User: The target is a cell division protein, possibly just one domain of it: MNTFDKVKQIAEANKEGFTISLLDFQTPKNGYCVAMKMTQDSFGDEGLKRVIEIAKQSTYVVGGWYDNQSKRFYYDCVMIVEELQAALSLGRANEQLAIFDIGNANVIEL

The starting binder is a nanobody: QVQLVETGGGLVQAGGSLRLSCAASGNTLSIYNMGWYRQAPGKQRELVAAIIRPGATNYADSVQGRFTISRDNAKNAVYLQMNSLTPEDTAVYFCNARRRDGSGFPVSRDYWGQGTQVTVSS

Backbone model:
């Protein structure tokens, strides 16, 4: 099963949201999730292909969630940042509404 | 942030039509996905129609073919044309503007209007 098929299978089982490493297909256990602006509004099969390509050349982390209003699965290239102040700075630089604290399962509004 | 004001609700007989308008101020609508929701007494708020950047639309099954959502970015407004109305369409209708975040977890910022009453008599 290629990377695209594997990520798509995970996404379909996790419409409420997922974040996985392309190296082991596991959810990172610690750190802060910060989405990259360059993958904003990437959705569907074409969006997923683009996000995987970007992630393979950068963070190796992909996330996404299904938006029930649009009926689209959106995907993002995700940075896993260890230090909170760096994560906040990167979130703002990438124009994100929030970042996610993995260890505490908390959304931090920006 | 954006403020949304719905107009166009009222009383109409079954089989009739209404056009709802949602005017926005404080920000441009072009950066949001827009939706119309409704809530009847004793029921949960439900999505009726959405218009999704750059222009795709979705409809609830119960209104497909009868309702049309449209967007006018120049007027900063969204509309819901409602045709062939039935008493089951009676509800308060709410306009929604949604901006989603790409954090890998559901993060969205929703803005809601105050609602406009639609009453369909038999």
């Amino acid at each position: 099963m290629n990377t695209f098929d594997k990520v798509k299978q995970i996404a379909e089982a996790n419409k409420e949201g997922f974040t996985i490493s392309l190296l082991d297909f596991q959810t990172p256990k610690n750190g802060y999730c910060v989405a990259m602006k360059m993958t904003q509004d990437s959705f569907g099969d074409e969006g997923l292909k683009r996000v995987i390509e970007i992630a393979k050349q950068s963070t190796y982390v992909v996330g996404g969630w299904y938006d029930n209003q649009s009926k689209r699965f959106y995907y993002d290239c995700v940075m896993i940042v260890e230090e909170l102040q760096a994560a906040l700075s990167l979130g703002r630089a990438n124009e994100q509404l929030a970042i996610f604290d993995i260890g505490n399962a908390n959304v931090i509004e920006l | 942030q954006v403020q949304l004001v719905e107009t166009g609700g009222g009383l109409v007989q079954a089989g009739g039509s209404l056009r709802l308008s949602c005017a926005a101020s404080g920000n441009t609508l072009s950066i949001y996905n827009m939706g119309w929701y409704r809530q009847a007494p004793g029921k949960q708020r439900e999505l009726v129609a959405a218009i999704i950047r750059p222009g795709a639309t979705n409809y609830a099954d119960s209104v497909q073919g009868r309702f049309t959502i449209s967007r006018d970015n120049a007027k900063n407004a969204v509309y819901l044309q409602m045709n062939s109305l039935t008493p089951e369409d009676t509800a308060v209708y709410f306009c929604n503007a949604r901006r989603r975040d790409g954090s890998g977890f559901p993060v969205s910022r929703d803005y809601w209007g105050q609602g406009t009453q639609v009453t369909v008599s038999s």

Where do they meet?

Advisor: The binder's CDR3 lies across target strands carrying W65, Y74, A98 and F100. Its CDR2 and framework meet the target's Q69 loop, and its arginines pair with target D41, D67 and E109. All structures and outcomes here are computed, and none is measured. Numbering is sequential along each chain, not an antibody scheme. Each variant carries swaps in the binder and is compared with the parent, the best design so far.

User: What does R99L in CDR3 do?

Advisor: It is predicted to be harmless, ranking about level, so the parent stays. Arginine hydrogen-bonds to the backbone of target E95 and rests on target L97, while leucine only grazes L97. That bond seems dispensable.

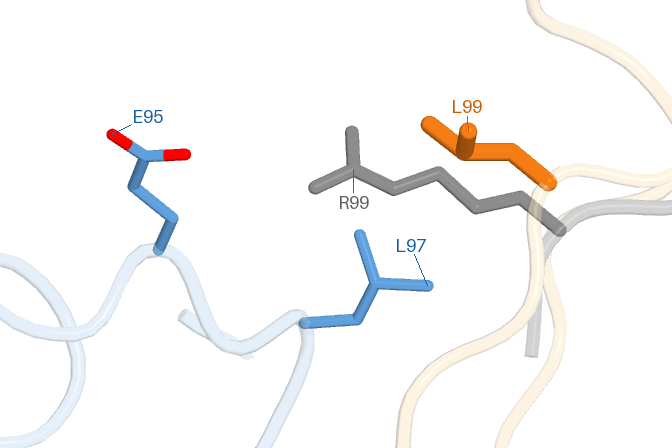
R99L beside target E95 and L97, with the old side chain gray, the new one orange and target residues blue. In every panel, a dashed line is a polar contact in that particular model; the description keeps to bonds found in a majority of the models.

User: And Y59F+R98L, in CDR2 and CDR3?

Advisor: This variant ranks far lower, with no reliable pose. In the parent, Y59 only brushes target K71, whereas R98 forms a salt bridge with target D67 and leans on Q69. Losing that charge pair is the likelier cause, but neither swap is tested alone.

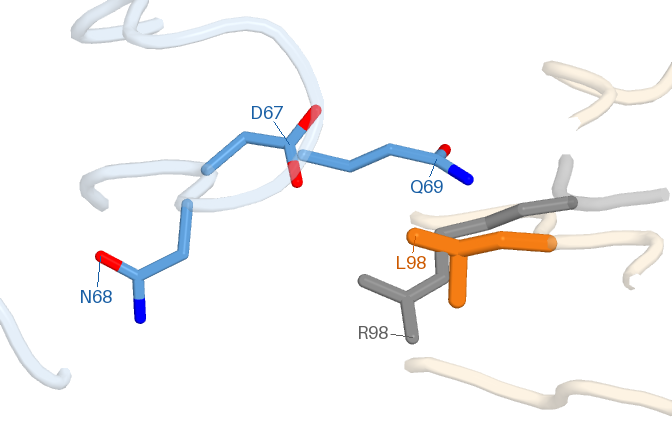
R98L with target D67, N68 and Q69.

User: What about V107F in CDR3?

Advisor: It is more likely to bind, by the model, and becomes the parent. Phenylalanine keeps valine's contacts with target L97 and A98 and also reaches the target's own V107 and E109. The ring probably covers more of this largely nonpolar patch. Binder R99's bond to target E95 drops out.

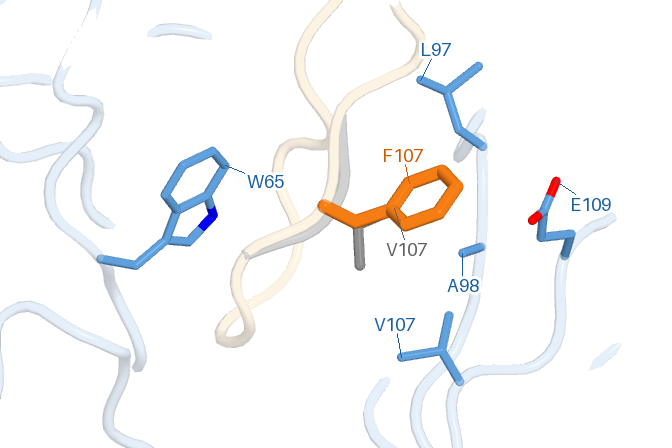
V107F with target W65, L97, A98, V107 and E109.

User: How does R53Q in CDR2 fare?

Advisor: It ranks lower. Arginine has a salt bridge to target D41 and a backbone hydrogen bond to target R72. Glutamine keeps neither and hardly meets R72, suggesting that a positive charge suits this spot.

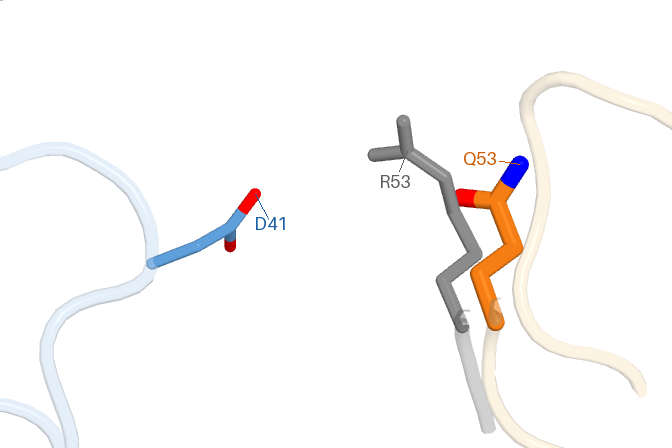
R53Q with target D41.

User: And D101E+F107H, both in CDR3?

Advisor: The pair is predicted to be very harmful. The longer glutamate still touches target L97 but loses aspartate's hydrogen bonds to the L97 and A98 backbone. Histidine bonds to target E109 and stays on target V107, yet leaves L97 and A98. Binder R109 gains a bond to L97's backbone. Either swap could be responsible.

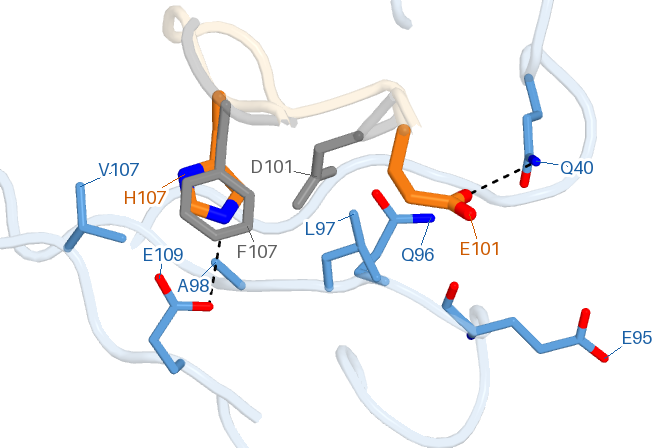
D101E+F107H with target Q40, E95, Q96, L97, A98, V107 and E109.

User: What happens with G102K in CDR3?

Advisor: Binding is less likely, by the model. Glycine's backbone hydrogen-bonds to target Q96. Lysine instead lies against target Q40, and binder R100 loses its backbone bond to that residue. A long side chain may push the loop out of place.

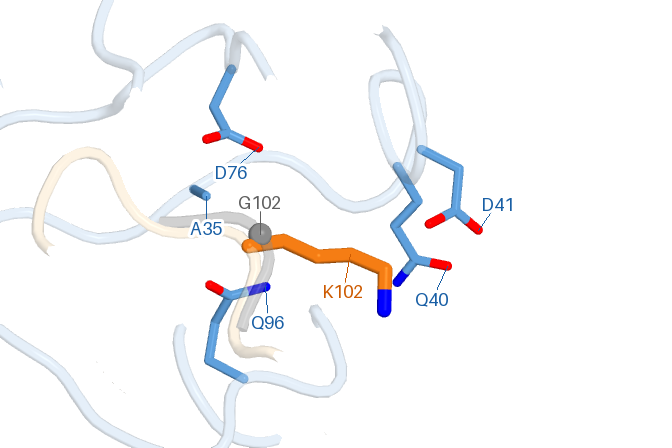
G102K with target A35, Q40, D41, D76 and Q96.

User: And G104L+R109H in that same loop?

Advisor: It ranks far lower, and the model cannot place the binder with confidence. G104 skims target F18, G63, G64 and their neighbours, where leucine may not fit. Mostly neutral histidine also replaces R109, which touches target L97 and pairs with target E109. The two effects cannot be separated.

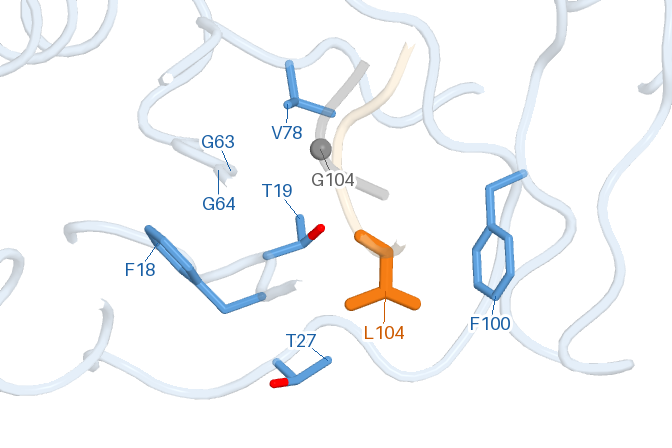
G104L with target F18, T19, T27, G63, G64, V78 and F100.

User: What does R100K in CDR3 do?

Advisor: The swap is predicted to be harmful. Lysine keeps the backbone bond to target Q40 and the packing on W65 and Y74, but loses the salt bridge to D41. Binder I52 also leaves target Q69. Charge alone seems insufficient; arginine's reach and flat, branched tip may matter.

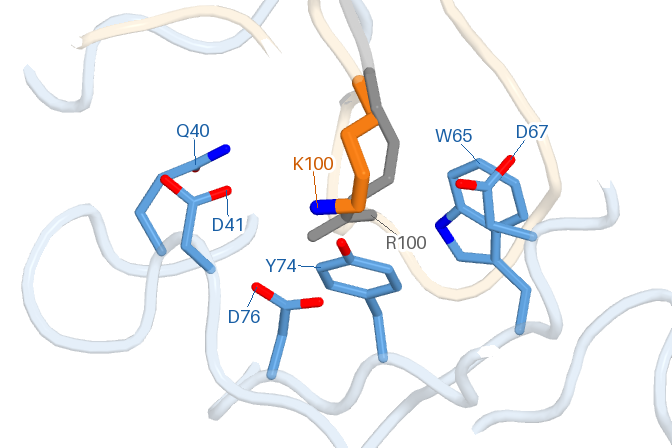
R100K with target Q40, D41, W65, D67, Y74 and D76.

User: How about I52S in CDR2?

Advisor: It ranks lower. Isoleucine nestles against target Q69, S70 and R72, while serine makes just a hydrogen bond to R72. Binder R99 regains its bond to target E95, but R100 loses its bridge to target D41. Serine may offer too little packing surface.

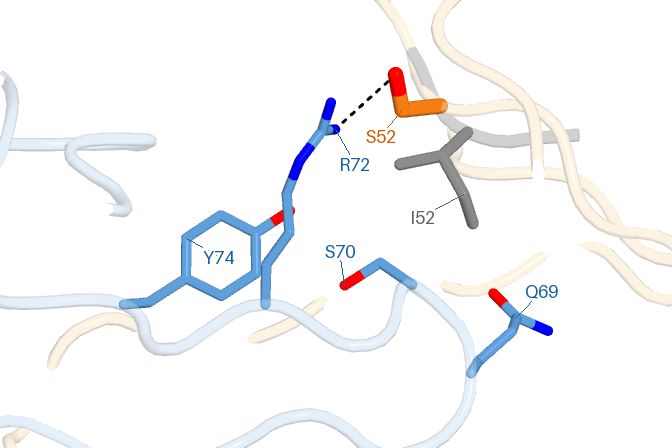
I52S with target Q69, S70, R72 and Y74.

User: And I52Y?

Advisor: Tyrosine there is far less likely to bind, by the model. It touches target S70 and bonds to Q69's backbone, but leaves R72. Binder N58 loses its bonds to the target's Q69 and S70 backbone, and binder L47 lifts off Q69. Despite new bonds from binder R98 and R99, the ring appears too bulky beside this loop.

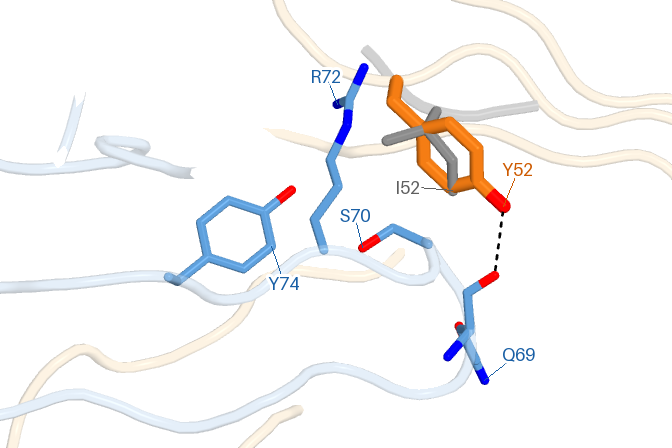
I52Y with target Q69, S70, R72 and Y74.

User: What about Y59D+F105P, in CDR2 and CDR3?

Advisor: Together they are predicted to be helpful, and this variant is the new parent. D59 makes a backbone hydrogen bond to target K71, which tyrosine only brushed. Proline retains phenylalanine's contacts with target A98, I99, F100 and V107, but not its backbone bond to W65. Binder G102 now bonds to target W65 and S103 settles on target G63 and G64, while P106 leaves target E16. Proline may stiffen the loop usefully, though neither swap can be credited alone.

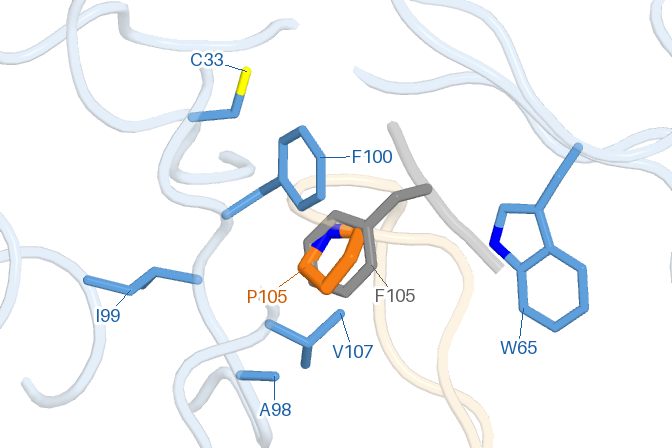
F105P with target C33, W65, A98, I99, F100 and V107.

User: How does R100G in CDR3 compare?

Advisor: It ranks far lower and yields no trustworthy pose. Glycine removes a side chain that bridges to target D41 and lies against W65, D67 and Y74. As with lysine, the result suggests that arginine is an anchor here.

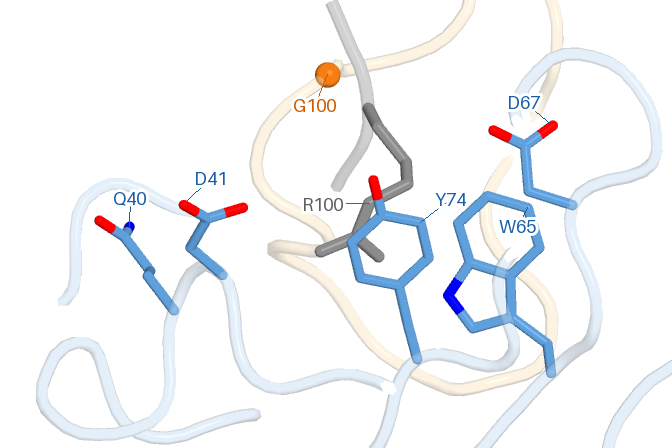
R100G with target Q40, D41, W65, D67 and Y74.

User: And R99L+G104P in CDR3?

Advisor: This combination is predicted to be strongly harmful. Leucine touches target L97, as arginine does. Proline presses on target G63, whereas glycine skims C33, V34, A35 and F100. Binder G102 and S103 lose their recently gained contacts, though P106 returns to target E16. R99L alone is neutral on an earlier parent, so proline distorting the loop is the likelier explanation.

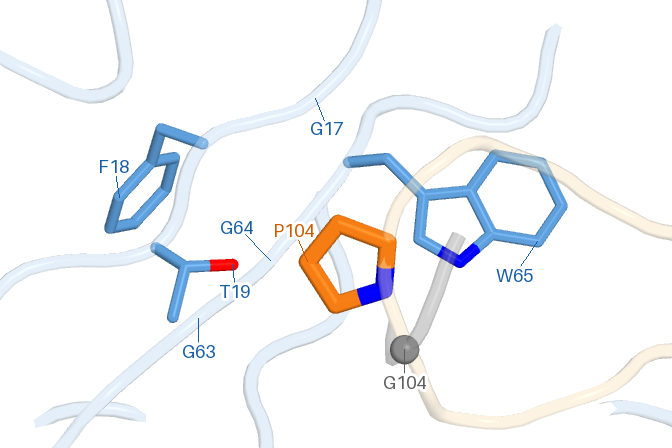
G104P with target G17, F18, T19, G63, G64 and W65, the old binder laid onto the new pose.

User: What does I52T in CDR2 do?

Advisor: It ranks higher and takes over as the parent. Isoleucine here touches target S70, while threonine meets F43. Binder N33 gains a hydrogen bond to target Y74, and R53 and P54 close on target D41. Binder D59 loses its bond to target K71, and R100 its links to target Q40 and D41. Threonine may be compact enough to let CDR2 shift while keeping a methyl group that serine lacks, though serine was tried on a different parent.

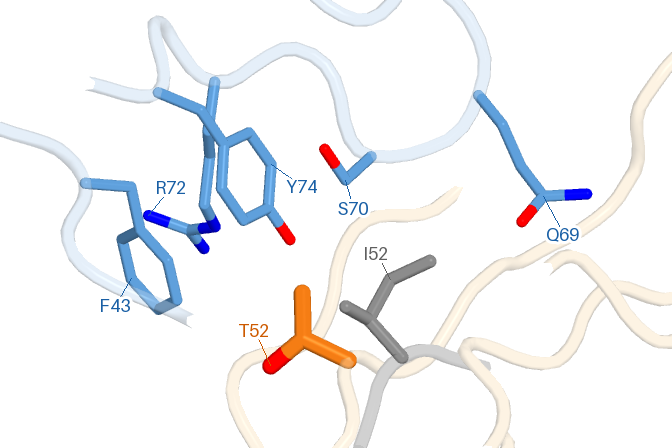
I52T with target F43, Q69, S70, R72 and Y74.

User: How about G35S in CDR1?

Advisor: It is less likely to bind, by the model. Glycine scarcely reaches target Q69, while serine touches it and adds a hydrogen bond. These contacts do not explain the decline.

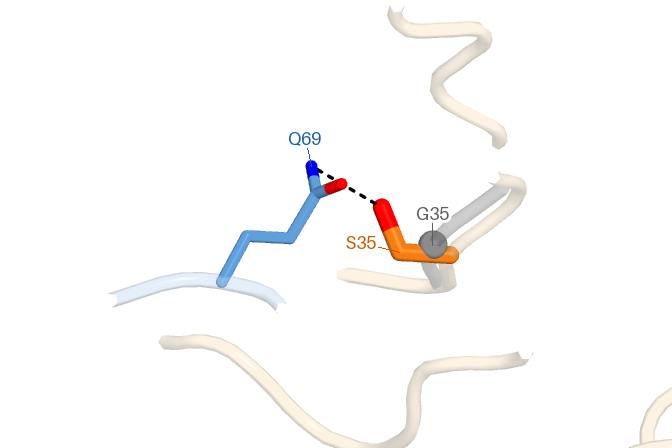
G35S with target Q69.

User: And G35Y+S103Y, in CDR1 and CDR3?

Advisor: The variant ranks far lower, without a dependable pose. One tyrosine replaces the glycine beside target Q69. The other replaces a serine that sits against target V34 and hydrogen-bonds to Q96 and the backbone of A35 and A98. Either ring could be too large.

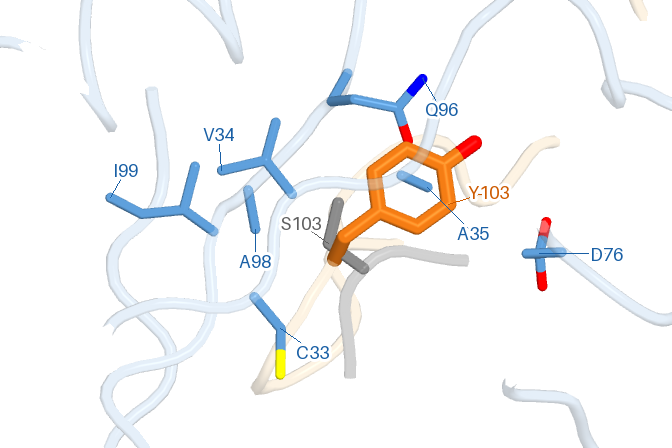
S103Y with target C33, V34, A35, D76, Q96, A98 and I99, the variant laid onto the earlier design's pose.

User: What happens with R53N in CDR2?

Advisor: It is predicted to be very harmful. Asparagine trades arginine's packing and salt bridge at target D41 for a hydrogen bond. Binder T52 and P54 leave target F43, and P54 also leaves D41. Binder R100 regains target Q40 and D41, and D101 touches target Q96, evidently without compensating. Like glutamine, a neutral amide seems a poor substitute.

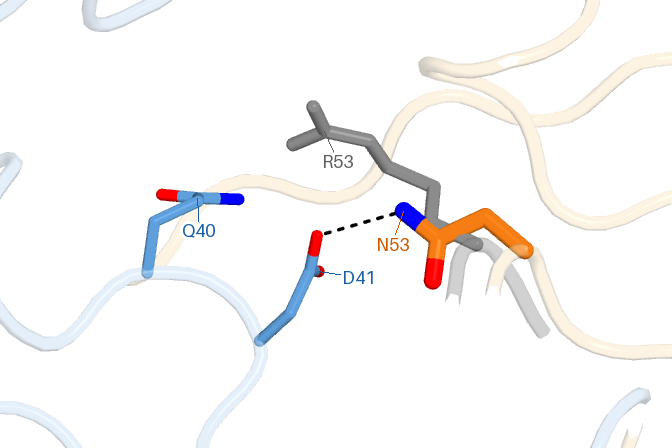
R53N with target Q40 and D41.

User: Which design is best overall?

Advisor: The one carrying I52T+Y59D+F105P+V107F, which ranks far higher than the start and has a confidently predicted interface: QVQLVETGGGLVQAGGSLRLSCAASGNTLSIYNMGWYRQAPGKQRELVAAITRPGATNDADSVQGRFTISRDNAKNAVYLQMNSLTPEDTAVYFCNARRRDGSGPPFSRDYWGQGTQVTVSS

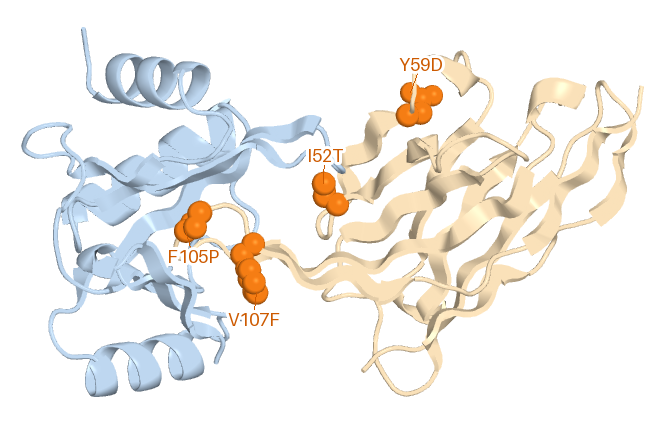
The whole final complex, target pale blue and binder pale orange, with side chains that differ from the start as orange spheres.

User: What does this target want from a binder?

Advisor: The predictions favor arginines facing its acidic residues. Binder R53 pairs with target D41, and R100 lies on target W65 and Y74, finally pairing with D76. Binder R98 and R109 meet target D67 and E109, though they are changed only alongside other swaps.

They also favor phenylalanine at binder 107, over the target's L97, A98 and V107, and a compact threonine at 52, against target F43. Binder P105, on target F100 and V107, is supported only together with D59. Binder D101 and S103 supply short polar side chains that bond to the target's backbone, and Y37, N58 and N96 hold target Q69. Position 99 tolerates leucine.

The model argues against neutral amides at 53, lysine or glycine at 100, serine or tyrosine at 52, and replacing the glycines at 35, 102 and probably 104. An added hydrogen bond alone does not ensure a higher rank.